Nanobody design against sirohydrochlorin cobaltochelatase

The nanobody covers a surface formed mainly by helices and loops, where acidic and basic side chains lie among hydrophobic ones. It belongs to sirohydrochlorin cobaltochelatase from Methanosarcinales. All structures and binding effects described here are computed, not measured.

Target sequence: MDEIGILVMGHGSKLPYNKEIVESVAKNLAKKHDIRVQTAYMGMNEPSIEEGLRMLAETGVKRIVAVPIFLAHGVHTLKDIPRVLGVSEGKTESITVNGNTVEVSYAGPLGADERIADIAFSRVQEVL

Starting nanobody: EVQLVESGGGLVQAGGSLRLSCVASGITIEKRLMAWYRQPPGNERDWVATIYGELKTYADSVKGRFTVSRDNAKNTLYLQMNSLEPEDTATYYCWDYDFDIWGQGTLVTVSS

In silico complex, binder last:
Amino acid sequence: MDEIGILVMGHGSKLPYNKEIVESVAKNLAKKHDIRVQTAYMGMNEPSIEEGLRMLAETGVKRIVAVPIFLAHGVHTLKDIPRVLGVSEGKTESITVNGNTVEVSYAGPLGADERIADIAFSRVQEVL
Amino acid sequence: EVQLVESGGGLVQAGGSLRLSCVASGITIEKRLMAWYRQPPGNERDWVATIYGELKTYADSVKGRFTVSRDNAKNTLYLQMNSLEPEDTATYYCWDYDFDIWGQGTLVTVSS
């Protein structure tokens, strides 16, 4: 547990909204689970995935779990992110970042989770 | 306007080497997520290599033979291709993630 860090990955955007969501998710993960969490982005925003991996590796964690804050699979989660990480979904690879060797696992997107329906219904209620 | 222009393709014998260039204009390529793809004749476009900052990854079919790199001063992305095989015959494209933009491509033909 103390040797695991979470890399929460967002698409990135010139607008602030994606970064705000990803940062909120990261803050809540760290708070609820007492675990190191770092944000990272595919583009437009900092840190990059490379920078985020380096930041986590520098804290001394031995394993990083990279999780995409995306609702569903798409080109980015199926192709771009695994190609950046060098890790296929559900797999673990040893990666060297700035002289530090860490194990990196790539998790799937949020997907079909009943909690998303609860959130959607809250949005419905707000306009009733 | 952002443009990517590939060059360096040609005819080469199996076992040979070739270096492709992708010159960018309208953007600075430093640290950007960029990639090389290739389209063999009559087939879909296949991923070849990705570079993002210092991270470099490769398709299994080219790992150990191809190297992606960039020269920030020339604003140019490179693909060094060694130990070429006839199966590497394709039009090669560079791609930028943020703008989702492609070059026009450069043809590589590897003969037996």
């Amino acid at each position: 547990m103390d040797e695991i860090g979470i890399l929460v990955m967002g698409h990135g955007s010139k607008l602030p909204y994606n970064k705000e969501i990803v940062e909120s998710v990261a803050k809540n993960l760290a708070k609820k689970h007492d675990i190191r969490v770092q944000t990272a982005y595919m583009g437009m925003n900092e840190p990059s995935i490379e920078e985020g991996l380096r930041m986590l590796a520098e804290t001394g964690v031995k394993r990083i779990v990279a999780v995409p804050i995306f609702l569903a699979h798409g080109v980015h989660t199926l192709k771009d992110i695994p190609r950046v990480l060098g890790v296929s979904e559900g797999k673990t690879e040893s990666i060297t970042v700035n002289g530090n060797t860490v194990e990196v696992s790539y998790a799937g997107p949020l997907g079909a989770d009943e909690r998303i329906a609860d959130i959607a219904f809250s949005r419905v209620q707000e306009v009733l | 306007e952002v443009q990517l222009v590939e060059s360096g393709g040609g005819l080469v014998q199996a076992g040979g080497s070739l270096r492709l260039s992708c010159v960018a204009s309208g953007i600075t390529i430093e640290k950007r997520l960029m990639a090389w793809y290739r389209q063999p004749p009559g087939n879909e476009r296949d991923w070849v290599a990705t570079i993002y900052g210092e991270l470099k990854t490769y398709a299994d079919s080219v790992k150990g033979r191809f190297t992606v790199s960039r020269d920030n001063a020339k604003n140019t992305l490179y693909l060094q291709m060694n130990s070429l095989e006839p199966e590497d015959t394709a039009t090669y494209y560079c791609w930028d993630y943020d703008f989702d933009i492609w070059g026009q491509g450069t043809l590589v033909t590897v003969s037996s």

Numbering runs sequentially along each chain, without an antibody scheme, and every replacement is in the nanobody. Initially, its framework residues Tyr37 and Trp47 and CDR2 residues Thr50 and Thr57 gather around the target's Arg83. CDR1 reaches the target's Val84, and CDR3 meets His11, Met42, Met44 and His76. This design is the first running best.

Round 1 combines Tyr52→Phe + Gly53→Pro + Asp98→Leu and is predicted to impair binding severely. No reliable complex emerges. In CDR2, Phe52 lacks the hydroxyl that let tyrosine hydrogen-bond to the target backbone at Tyr41 and Met42, and proline restricts the neighboring backbone. In CDR3, leucine displaces an aspartate resting against the target's Met44. Any of these could be responsible.

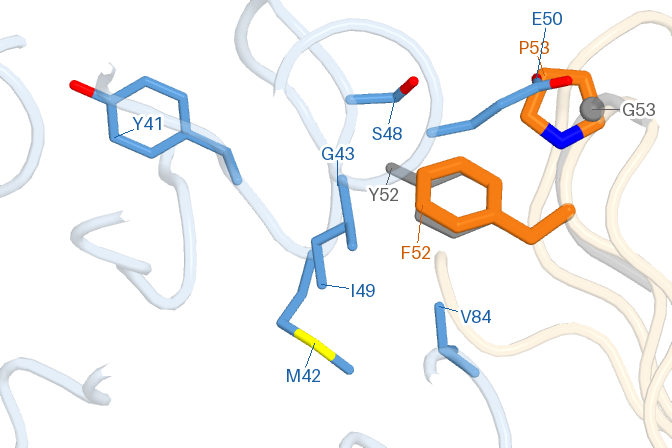
Tyr52→Phe + Gly53→Pro overlaid on the earlier pose near target Tyr41, Met42 and Glu50, with old side chains gray, new ones orange and target residues blue. In every panel, a dashed line is a polar contact in that particular model; the description keeps to bonds found in a majority of the models.

In round 2, Thr50→Gln is computed to be strongly unfavorable. The short, branched threonine lies against the target's Arg83, whereas glutamine leaves the binding mode uncertain. A longer side chain probably does not fit here.

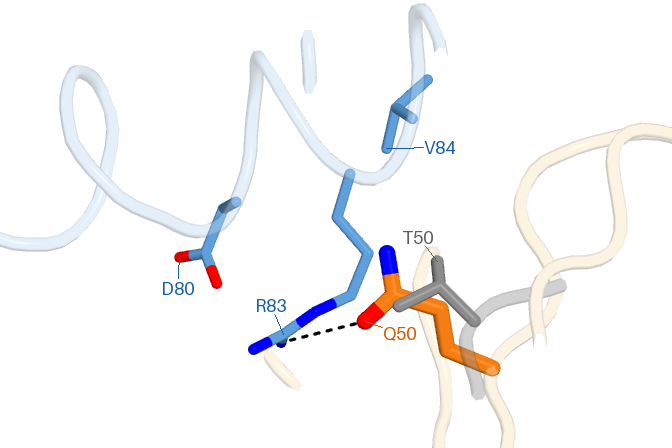
Thr50→Gln beside target Asp80, Arg83 and Val84.

Met34→Leu + Tyr52→Gln, in round 3, is predicted to boost binding. Position 34 in CDR1 has no stable target contact either way. Gln52 gives up the bond to the target's Tyr41 but hydrogen-bonds to the backbone of Met42, Ile49 and Glu50, plausibly because an amide can both donate and accept. The nanobody's Lys31 also gains a salt bridge to the target's Glu46. Both replacements are kept, though their contributions cannot be separated.

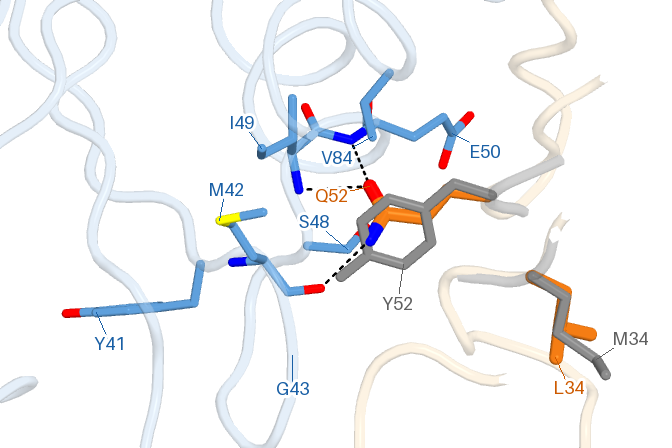
Tyr52→Gln + Met34→Leu, shown with target Met42, Ser48, Ile49 and Glu50.

Round 4 makes Tyr97→Ala, which is far inferior by the score. This CDR3 tyrosine hydrogen-bonds to the target's His11 and covers Met42, Gly43 and His76. Alanine removes both ring and hydroxyl, and no dependable pose remains, suggesting that the side chain is an anchor.

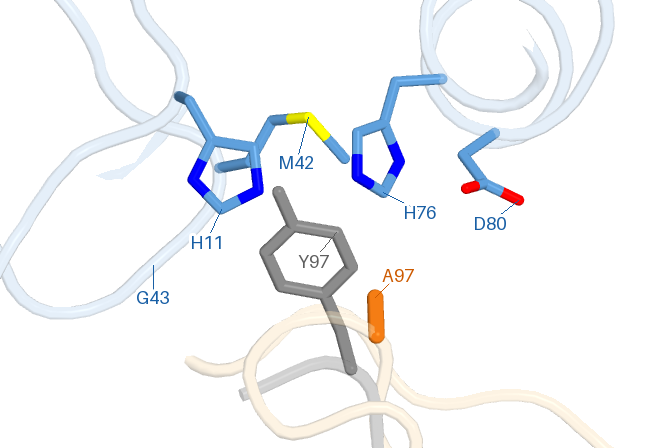
Tyr97→Ala among target His11, Met42, Gly43 and His76.

Glu54→Gly + Leu55→Ala + Phe99→Pro follows in round 5 and is predicted to diminish binding sharply. Glycine removes a negative charge near the target's Glu50, but alanine shortens a CDR2 leucine that leans on Glu50 and Val84. Proline replaces a CDR3 ring that only grazes the target's Lys14. The placement becomes uncertain, perhaps through lost packing or altered loop shapes.

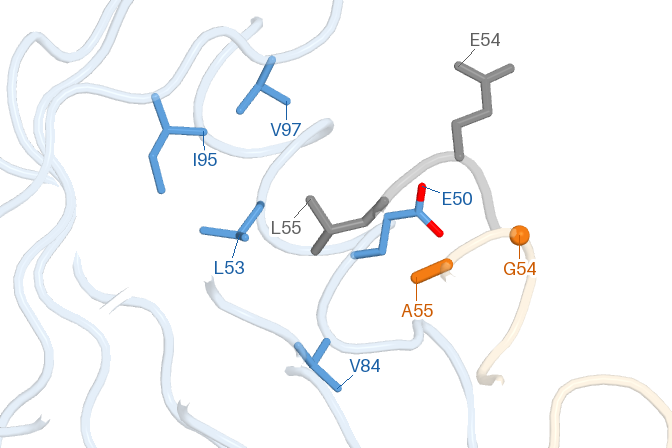
Leu55→Ala + Glu54→Gly near target Glu50, Leu53 and Val84.

Round 6, Leu33→Phe, is computed to be highly unfavorable. The CDR1 leucine touches the target's Val84, and phenylalanine keeps that contact while reaching Asp80. The added contact does not explain the loss, although a bulky nonpolar ring may be a poor neighbor for a carboxylate.

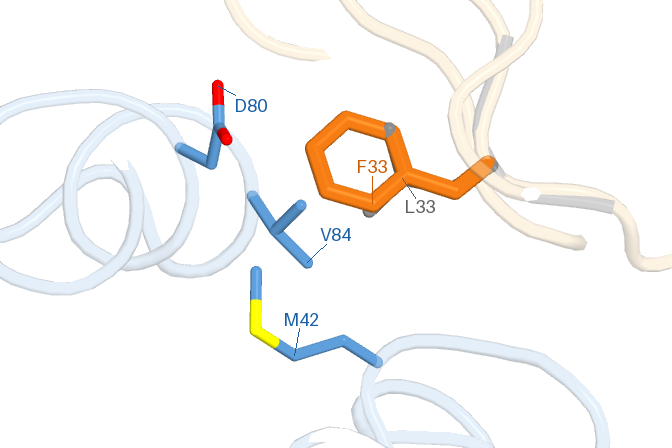
Leu33→Phe next to target Met42, Asp80 and Val84.

With Thr50→Arg + Phe99→Val in round 7, binding is predicted to be greatly impaired. The model cannot settle on a complex. Threonine sits against the target's Arg83 and Val84, so arginine would bring bulk and like charge to that spot. This fits round 2, but the smaller side chain at position 99 may also contribute.

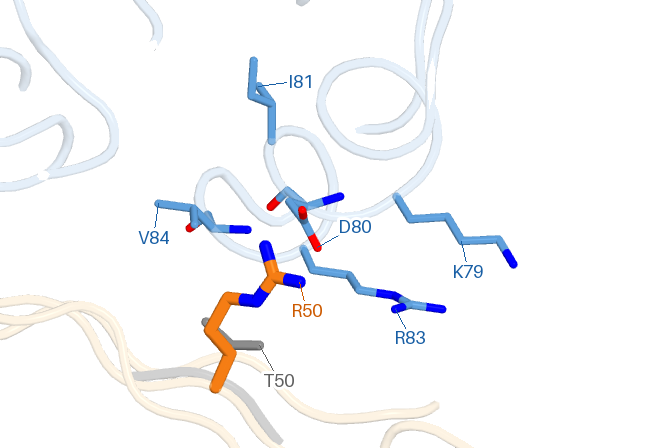
Thr50→Arg superimposed on the earlier pose, with target Asp80, Arg83 and Val84.

Round 8 brings Thr57→Leu + Tyr97→Phe + Phe99→Trp, a set far inferior by the score. Leucine cannot reproduce threonine's side-chain hydrogen bonding at the target's Arg83 backbone, phenylalanine lacks the hydroxyl for His11, and tryptophan adds bulk near Lys14. With no trustworthy pose, the cause stays open.

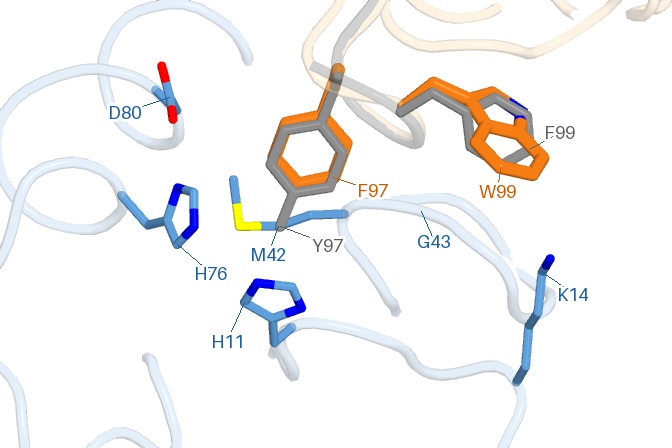
Tyr97→Phe + Phe99→Trp placed on the earlier pose near target His11, Lys14 and His76.

In round 9, Lys31→Tyr + Phe99→Leu is predicted to diminish binding greatly. The CDR1 lysine forms salt bridges with the target's Glu46 and Glu51, while tyrosine merely brushes Ser48 and Glu51. Leu99 finds no lasting contact, and the nanobody's Gln52 loses its bond to the target's Met42 backbone. The missing charge is a plausible cause, though it is not tested alone.

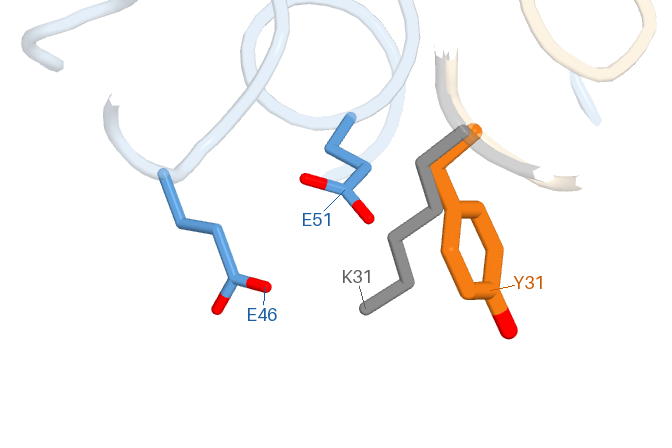
Lys31→Tyr facing target Glu46 and Glu51.

Thr57→Gln + Asp98→His, round 10, is computed to be very unfavorable. Glutamine is polar but may be too long to preserve threonine's bond to the target's Arg83 backbone. Histidine puts a ring where aspartate fits against the target's Gly43 and Met44. No convincing arrangement is found to distinguish these explanations.

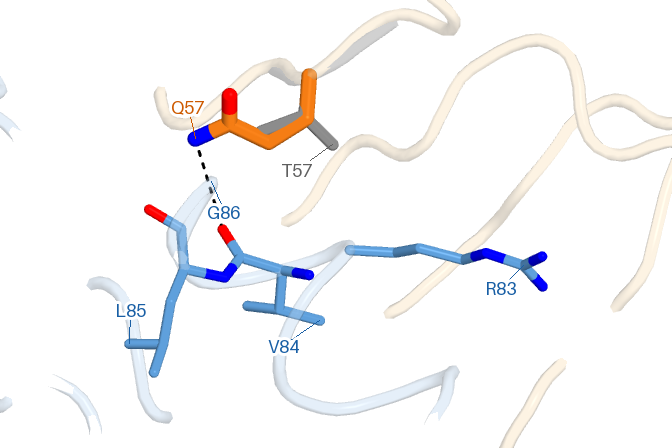
Thr57→Gln alongside target Arg83, Val84, Leu85 and Gly86.

Round 11 pairs Leu55→Asp + Asp98→Ser and is predicted to impair binding heavily. Aspartate would put negative charge where leucine contacts the target's Glu50 and Val84, inviting repulsion and sacrificing hydrophobic packing. Serine also alters the contact with the target's Gly43 and Met44. The pose is unresolved, so neither can be blamed alone.

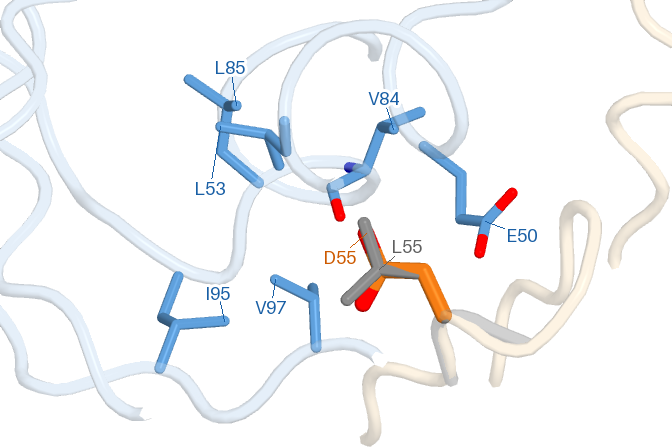
Leu55→Asp mapped onto the earlier pose near target Glu50, Leu53 and Val84.

Arg32→Lys, in round 12, is superior by the score. Neither CDR1 side chain contacts the target consistently. Nearby, the nanobody's Lys31 gains packing against the target's Glu51, and Gln52 against Val84, so the benefit may come indirectly from how the loops sit. Lys32 joins the running best.

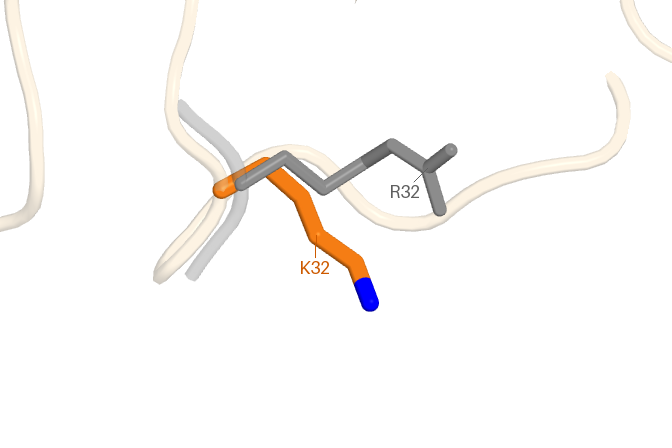
Arg32→Lys, with no target residue near enough to be drawn.

Round 13 introduces Lys31→His + Thr50→Tyr + Leu55→Met, which is predicted to diminish binding substantially. Histidine loses the salt bridge to the target's Glu51. Tyr50 adds a hydrogen bond to the target's Asp80, and Met55 extends from Glu50 to Leu53 and Leu85. However, the nanobody's Leu33 loses contact with the target's Met42, and Gln52 with Val84. Lost charge or crowding at position 50 may outweigh the gains.

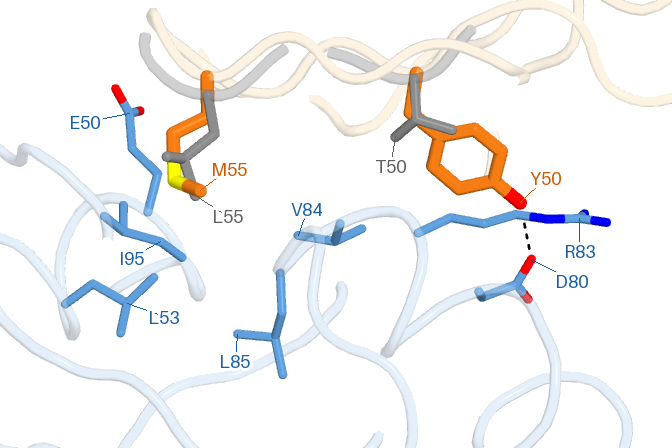
Leu55→Met + Thr50→Tyr with target Glu50, Leu53, Asp80, Arg83 and Leu85.

In round 14, Leu55→Met + Thr57→Asn + Tyr97→Phe is predicted to improve binding. Flexible Met55 keeps the contact with the target's Glu50 and reaches the hydrophobic Leu53, Leu85 and Ile95. Asn57 hydrogen-bonds to the target backbone at Val84 as well as Arg83. Phe97 loses the hydrogen bonds to the target's His11 but preserves the ring's packing. All three are carried forward. Met55 and Phe97 each appeared in a losing combination, a reminder that a group's outcome does not judge each member.

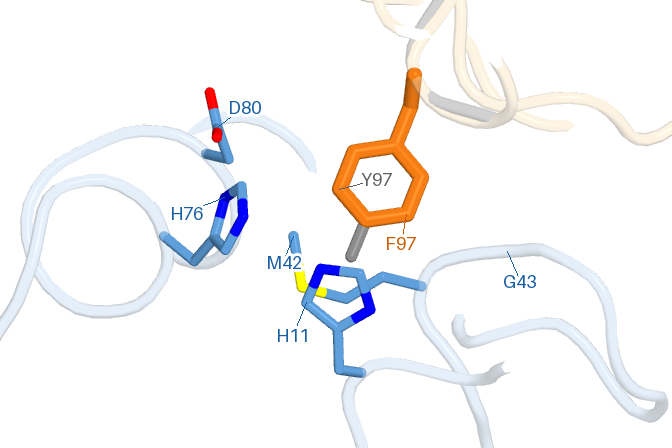
Tyr97→Phe amid target His11, Met42, Gly43 and His76.

Gln52→Asn + Gly53→Arg, round 15, is far inferior by the score. The shorter amide retains the bond to the target's Glu50 backbone but loses those to Met42 and Ile49. Arg53 gains a salt bridge with the target's Glu51 yet approaches the like-charged target Arg54, and the nanobody's Phe99 leaves the target's Met44. The new ion pair apparently cannot compensate.

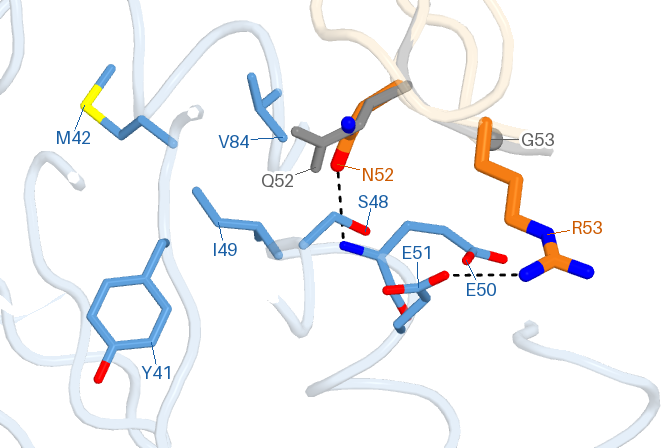
Gln52→Asn + Gly53→Arg near target Met42, Ile49, Glu50 and Glu51.

Round 16, Gln52→Asn + Met55→Leu + Phe97→Tyr, is computed to be unfavorable. Tyrosine restores the hydrogen bonds to the target's His11. Asn52, however, again misses the target's Met42 backbone, and Leu55 touches only Glu50, giving up the hydrophobic patch. Reduced reach in CDR2 is a reasonable explanation.

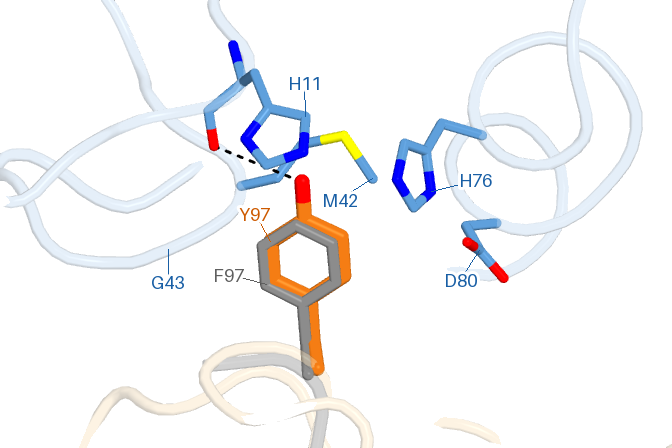
Phe97→Tyr beside target His11, Met42 and His76.

Glu54→Lys + Met55→Tyr in round 17 is predicted to impair binding markedly. Like the glutamate before it, Lys54 only skims the target's Glu50, forming no salt bridge. Tyr55 contacts the target's Glu50, Leu53 and Val97 but loses Leu85 and Ile95. A rigid ring may follow this patch less well than methionine, although the charge reversal could matter too.

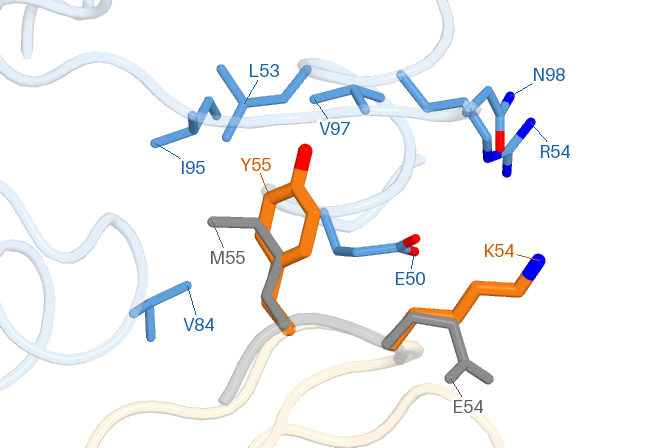
Met55→Tyr + Glu54→Lys with target Glu50, Leu53, Ile95 and Val97.

Round 18 applies Leu33→Ser + Thr50→Gln + Phe97→Leu and is computed to be strongly unfavorable. Serine shrinks the side chain touching the target's Met42 and Val84, leucine removes the flat ring against His11 and His76, and Gln50 was already damaging alone. No credible complex results.

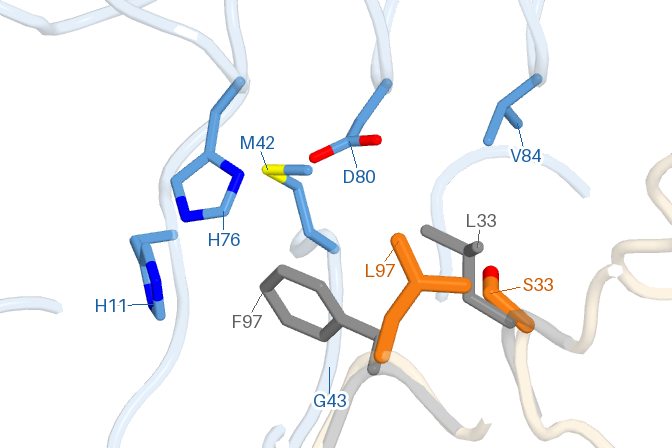
Phe97→Leu + Leu33→Ser overlaid on the earlier pose near target Met42, His76 and Val84.

The best design overall is that of round 14, carrying Arg32→Lys + Met34→Leu + Tyr52→Gln + Leu55→Met + Thr57→Asn + Tyr97→Phe. It is far superior to the start by the score, and its interface is predicted with confidence.

Final nanobody: EVQLVESGGGLVQAGGSLRLSCVASGITIEKKLLAWYRQPPGNERDWVATIQGEMKNYADSVKGRFTVSRDNAKNTLYLQMNSLEPEDTATYYCWDFDFDIWGQGTLVTVSS

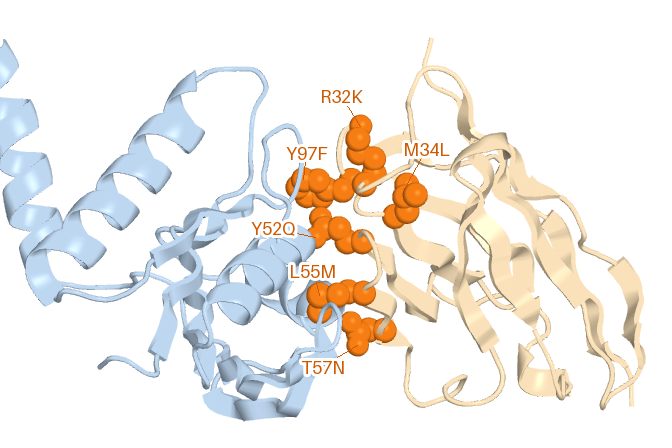
The whole final complex, with the target pale blue, the nanobody pale orange and side chains that differ from the start as orange spheres.

For this target, the predictions favor a CDR2 that pairs backbone hydrogen bonding with hydrophobic reach. That means glutamine at nanobody position 52 for the target's Met42, Ile49 and Glu50, asparagine at 57 for Arg83 and Val84, and methionine at 55 for Leu53, Leu85 and Ile95. Position 97 appears to need an aromatic ring against the target's His11, Met42, Gly43 and His76, with the hydroxyl dispensable. Lys31 supplies positive charge for the target's Glu51, and lysine is preferred to arginine at 32. Leu33 and the compact Thr50 fit against the target's Val84, while the untested Tyr37 and Trp47 meet Arg83.

The clearest things to avoid, each predicted to be costly alone, are glutamine at 50, phenylalanine at 33 and alanine at 97. Combined replacements also argue, less firmly, against other large residues at 50, losing the charge at 31, shortening the amide at 52, placing a small, acidic or aromatic residue at 55, and disturbing Gly53, Asp98 or Phe99.